Biochemist: How does this 93-residue minibinder sit on its target, a bacterial HTH arsR-type domain-containing protein?

Target: MLCELHADMCKIFSHPVRLRILGALRDGEECVKEIARKLGVGFGTVSPHLLMMKRRGVLLSRKDANRIYYRLAAPRMLEAFDLIRDILSERIRKQAQIVGGTRS

Starting design: SEDDEYRLYMLLAEIAEGYDVPKKLAEFKELLKKFSAKELEKILRNMNRFYNMLLKEYESDPGDKKLKRMIELYRKALIITKEALEEAKRREQ

Structural biologist: Binder helix 1 runs past target F43, L51 and I68, while helix 3 covers P48 and M52. Acidic binder residues pair with target K33, K54, K63, R55 and R56. All structures and binding effects here are computed, not measured.

Biochemist: Binder M10 touches target I68. Is M10->V likely to gain or lose affinity?

Structural biologist: Likely neither; predicted affinity holds. Valine still reaches I68, so a shorter side chain seems sufficient. The start remains the running best.

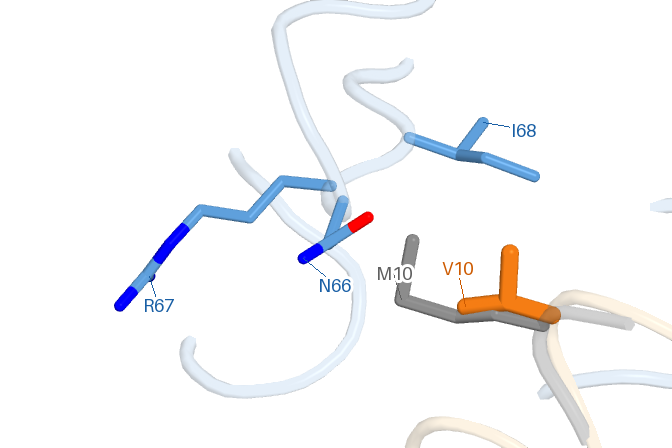
M10->V near target I68, with the old side chain gray, the new orange and target residues blue. The close-ups each come from a single predicted structure, whose polar contacts are dashed; the text goes by what most predictions agree on, which may be fewer bonds.

Biochemist: Binder Y9 rests on target F43 and G44. Is binding preserved, improved or reduced following Y9->W?

Structural biologist: Improved, in the prediction, and W9 is carried forward. It keeps both contacts and adds target S47, probably because the larger ring covers more surface.

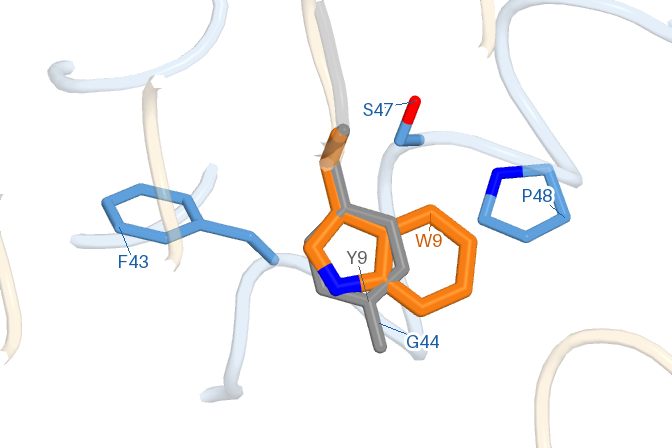
Y9->W beside target F43, G44, S47 and P48.

Biochemist: Binder E14 pairs with target K63, E57 with R55 and R56, and D64 with R55. Would E14->K + E57->I + D64->Y bind any differently?

Structural biologist: Yes, far more weakly by prediction, with no reliable placement. Removing three acids facing basic residues plausibly costs attraction, though their effects cannot be separated.

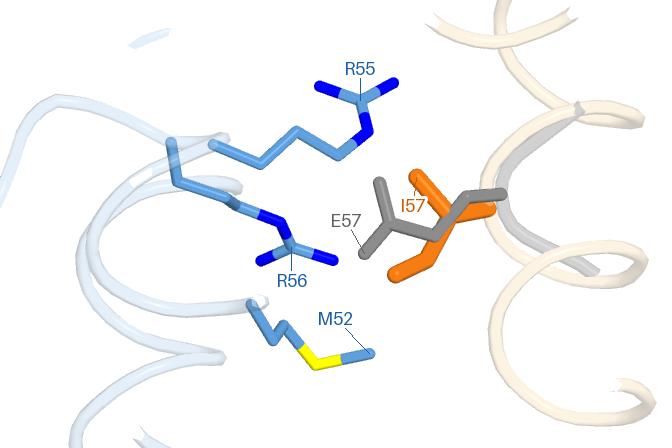
E57->I near target M52, R55 and R56, overlaid on the earlier pose.

Biochemist: Binder M53 contacts target M52. Is M53->E expected to increase affinity?

Structural biologist: No; it should stay about level, so M53 remains. A salt bridge to target R18 replaces the packing, perhaps an even trade.

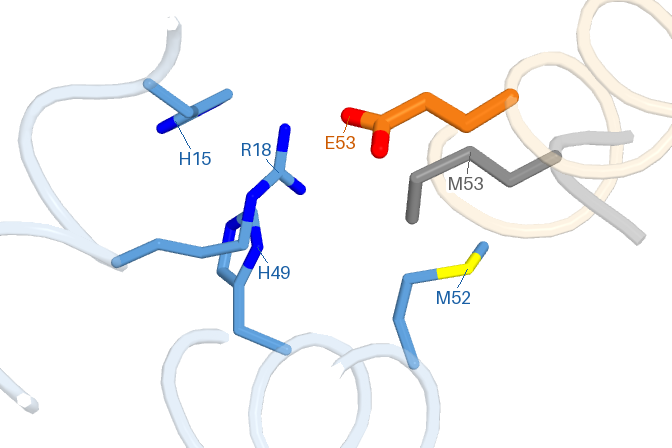
M53->E among target H15, R18, H49 and M52.

Biochemist: Binder Y19 grazes target K54, F50 covers P48, L51 and M52, and M53 meets M52. True or false: Y19->Q + F50->H + M53->F binds about as well as the running best?

Structural biologist: False; predicted binding is far worse, and the binder's position is uncertain. Polar histidine may suit that hydrophobic patch poorly, or the new phenylalanine may crowd it.

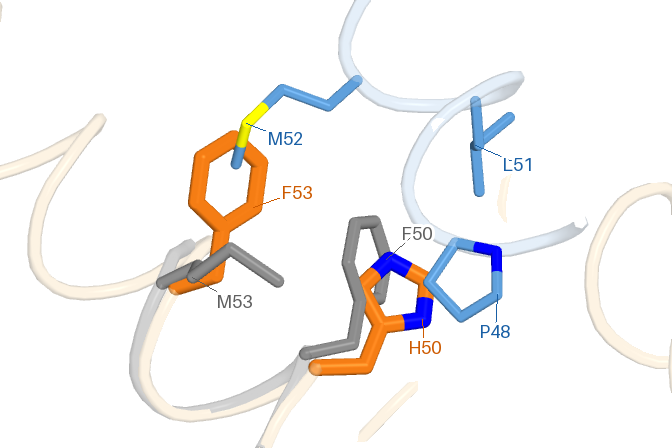
F50->H + M53->F near target P48, L51 and M52, overlaid on the earlier pose.

Biochemist: Binder E14 bridges to target K63, E17 bridges to K54 and touches L51, and L67 meets R55. Is E14->L + E17->L + L67->V likely to gain or lose affinity?

Structural biologist: A loss is predicted. L14 lies against target K63 and I68, and L17 against L51 and K54, but both salt bridges vanish and V67 has no steady partner. Binder D3, E5 and M10 also lose contacts, suggesting a looser helix 1.

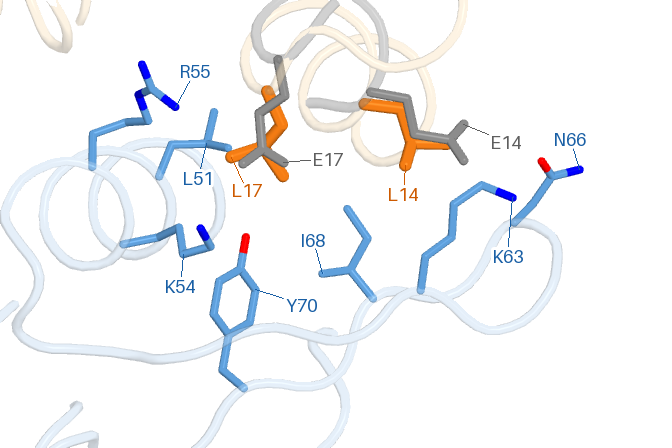
E14->L + E17->L near target L51, K54, K63 and I68.

Biochemist: Binder R7 has no lasting target contact. Is binding preserved, improved or reduced following R7->H?

Structural biologist: Preserved, as modelled, presumably because histidine finds no steady partner either. R7 stays.

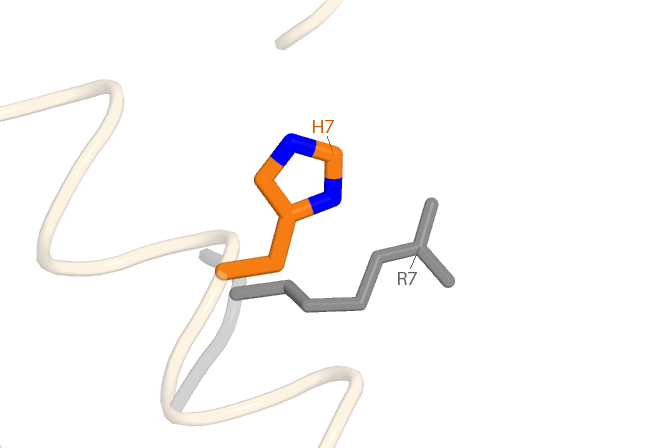
R7->H, with no target residue close enough to draw.

Biochemist: Binder W9 covers target F43, G44 and S47, while E14 and D64 pair with K63 and R55. Would W9->A + E14->Y + D64->E bind any differently?

Structural biologist: Yes, more weakly, by prediction. Y14 touches target K63 and I68, and E64 bridges to R55 and R56, but A9 retains only F43 and binder N46 leaves G44. Losing the large ring may outweigh the additions.

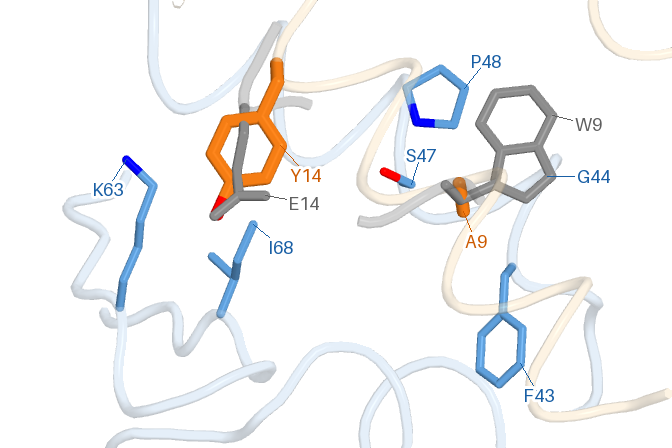
W9->A + E14->Y near target F43, G44, S47, K63 and I68.

Biochemist: Binder Y6 touches target V32, K33 and F43, M10 touches V32 and I68, and N46 meets G44. Is Y6->E + M10->A + N46->H expected to increase affinity?

Structural biologist: Yes, an increase is expected, making this the running best. E6 keeps target K33 and F43 and bridges to R67, H46 hydrogen-bonds to the G44 backbone, and A10 only brushes N66 and I68. Binder R7 gains target N66 and W9 gains P48, though D3 loses its K33 bridge. The new polar links may help, but this trial isolates neither.

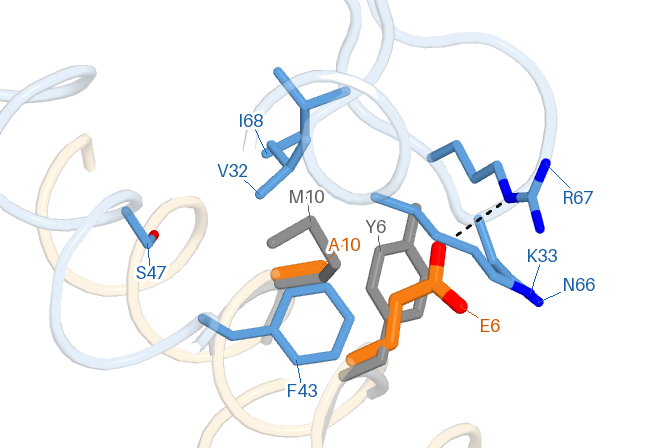
Y6->E + M10->A near target V32, K33, F43, R67 and I68.

Biochemist: Binder H46 bonds to target G44, F50 covers P48, L51 and M52, and E57 meets M52, R55 and R56. True or false: H46->N + F50->L + E57->R leaves binding about equal?

Structural biologist: False; computed binding is far worse, with no dependable arrangement. Arginine facing two target arginines is a plausible cause, although the other changes could contribute.

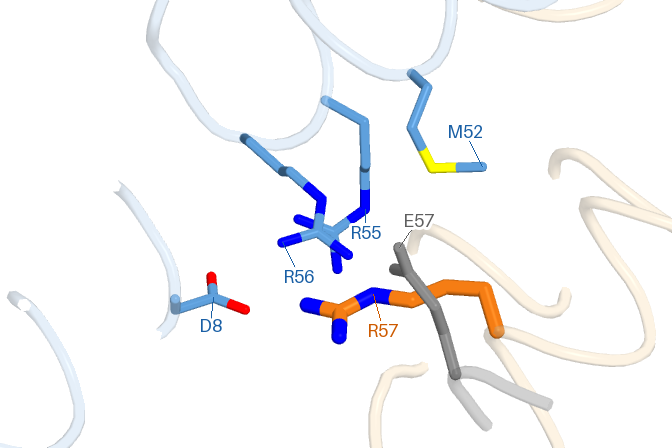
E57->R near target D8, M52, R55 and R56.

Biochemist: Take that same E57, bridging to both target arginines. Is E57->Y alone likely to gain or lose affinity?

Structural biologist: It is predicted to lose affinity. Tyrosine lies against target M52 and R56 but forms neither salt bridge, suggesting that charge matters more than bulk here.

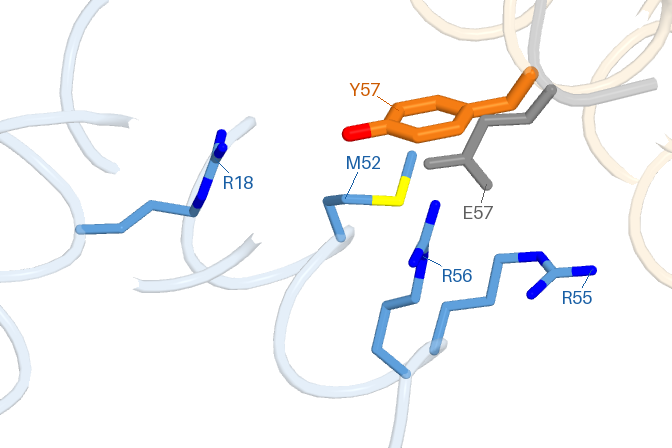
E57->Y beside target R18, M52, R55 and R56.

Biochemist: Binder R7 touches target N66, A16 grazes L51, and L67 meets R55. Is binding preserved, improved or reduced following R7->N + A16->E + L67->T?

Structural biologist: Greatly reduced, in the prediction. E16 meets target L51 and bridges to R55, T67 hydrogen-bonds to R56, and N7 scarcely reaches N66. The binder shifts, losing packing at its E6, E14 and E17, so the new links may come at the expense of overall fit.

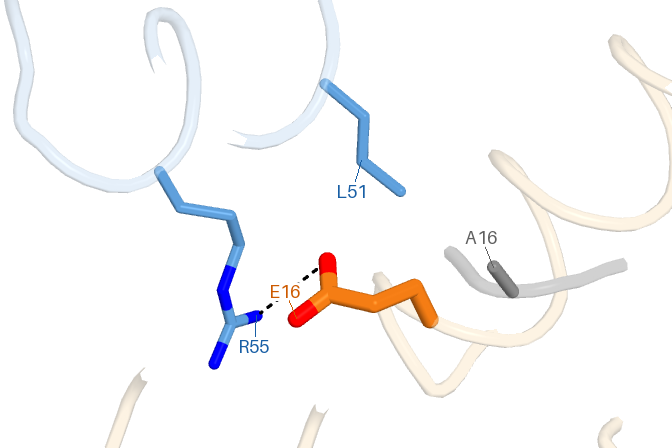
A16->E beside target L51 and R55.

Biochemist: Binder E6 touches target K33 and F43 and pairs with R67. Would E6->Q bind any differently?

Structural biologist: Yes, more weakly, as computed. Glutamine keeps the packing but loses the salt bridge, and binder H46 loses its hydrogen bond. With size nearly unchanged, this points to the charge.

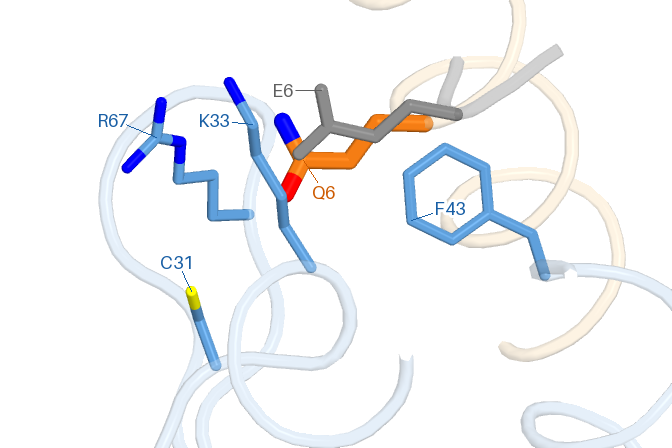
E6->Q among target C31, K33, F43 and R67.

Biochemist: Binder E14 pairs with target K63. Is E14->R expected to increase affinity?

Structural biologist: No; little difference is expected, and E14 stays. Arginine rests against target K63 and I68, so packing may compensate for the lost bridge.

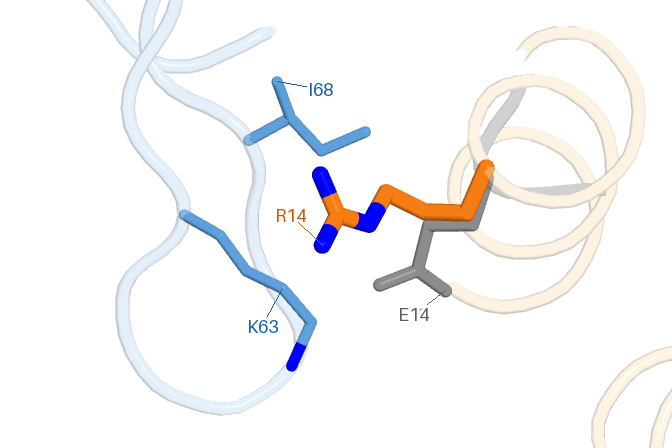
E14->R beside target K63 and I68.

Biochemist: Binder E6 pairs with target R67, K24 lies near like-charged K63, and E57 pairs with R55 and R56. True or false: E6->N + K24->H + E57->D binds about as well as the running best?

Structural biologist: False; predicted binding is far worse, and no trustworthy complex emerges. Asparagine lacks the charge and aspartate has less reach, so both acidic anchors may suffer.

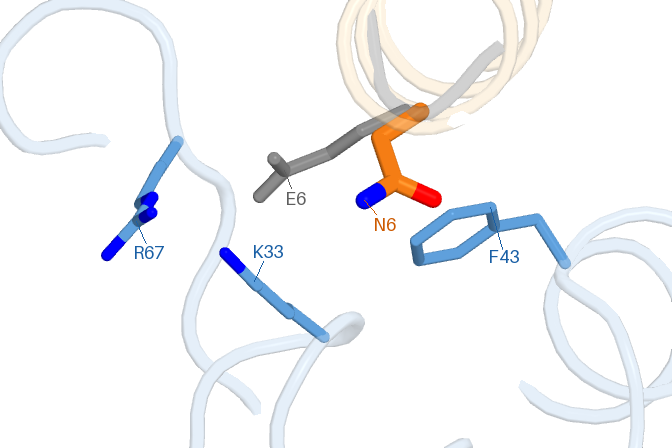
E6->N near target K33, F43 and R67, overlaid on the earlier pose.

Biochemist: Binder L54 just brushes target M52. Is L54->F likely to gain or lose affinity?

Structural biologist: A loss is expected. The ring settles against M52, but binder H46 loses its hydrogen bond and F50 loses target L51. Extra bulk probably disturbs how helix 3 sits.

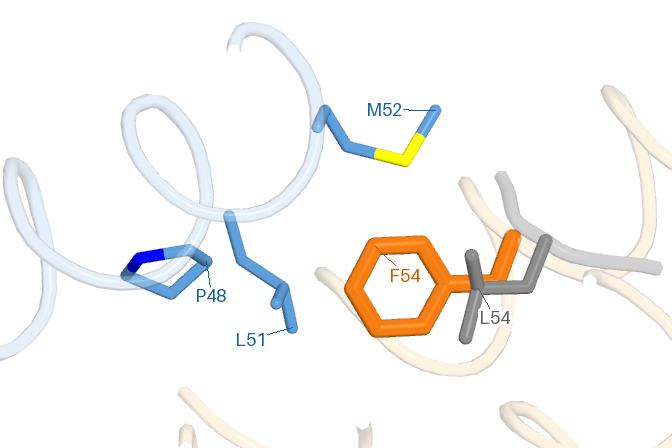
L54->F near target P48, L51 and M52.

Biochemist: Binder R7 touches target N66, E14 pairs with K63, and Y19 grazes K54. Is binding preserved, improved or reduced following R7->H + E14->L + Y19->K?

Structural biologist: Improved, by prediction, and all three are kept. H7 hydrogen-bonds to target N66 and L14 lies against K63 and I68, perhaps outweighing K19's proximity to like-charged K54. None earns sole credit: on an earlier design, R7->H was neutral and E14->L belonged to a losing combination.

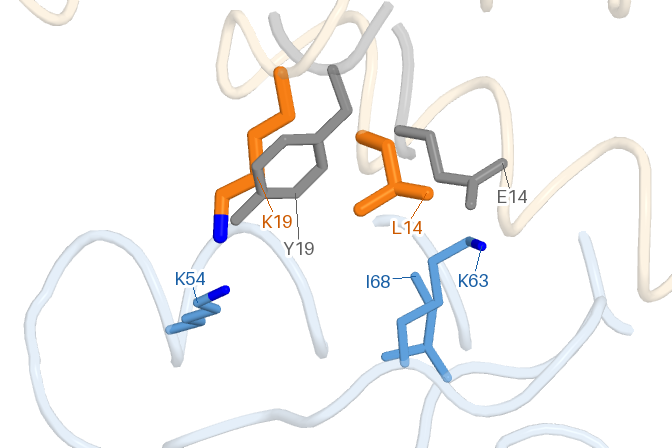
E14->L + Y19->K near target K54, K63 and I68.

Biochemist: Binder L25, K29 and L31, in helix 2, lack steady target contacts. Would L25->K + K29->R + L31->I bind any differently?

Structural biologist: No, essentially no differently as modelled, probably because the replacements also stay off the interface. The running best stands.

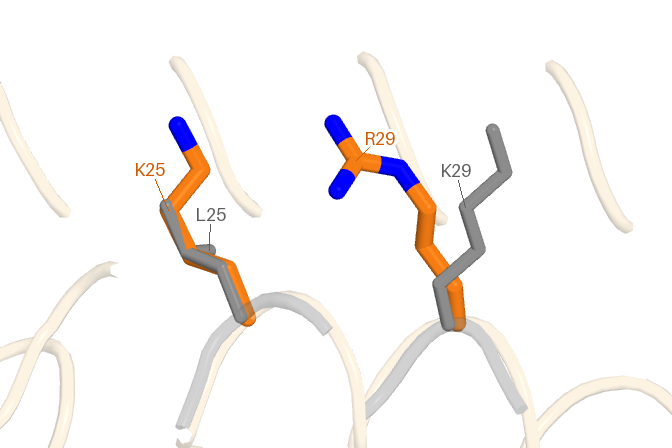
L25->K + K29->R, with no target residue close enough to draw.

Biochemist: Which design is best overall?

Structural biologist: The one carrying Y6->E + R7->H + Y9->W + M10->A + E14->L + Y19->K + N46->H. It is predicted to bind far better than the start, with a confidently modelled interface.

Its sequence: SEDDEEHLWALLALIAEGKDVPKKLAEFKELLKKFSAKELEKILRHMNRFYNMLLKEYESDPGDKKLKRMIELYRKALIITKEALEEAKRREQ

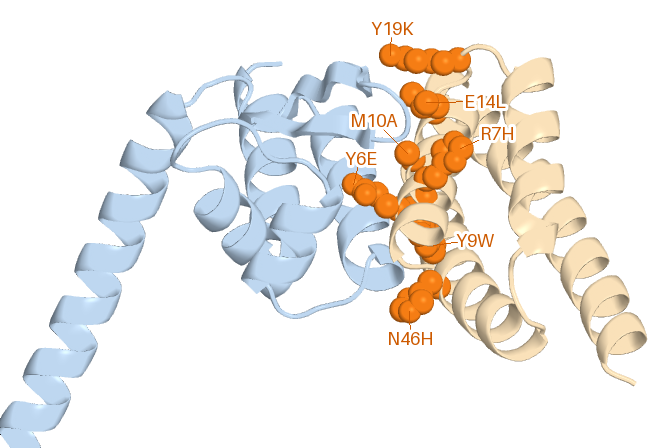
The final complex, with the target pale blue, the binder pale orange and side chains differing from the start as orange spheres.

Biochemist: What does this target want from a binder?

Structural biologist: The predictions favor glutamate at binder position 6, facing target R67, glutamate at 57, facing R55 and R56, and tryptophan at 9, over F43, G44, S47 and P48. Single changes support each. Evidence is less direct for aromatic F50 on the target's hydrophobic patch, hydrogen-bonding histidines at 7 and 46, acidic E17 and D64, and leucines at 14 and 67.

Binder position 10 can be small, while 14, 53 and the helix 2 positions 25, 29 and 31 tolerate some variation. The predictions argue against removing the charge at 6 or 57, enlarging 54, or adding contacts that displace those already holding helices 1 and 3 against the target.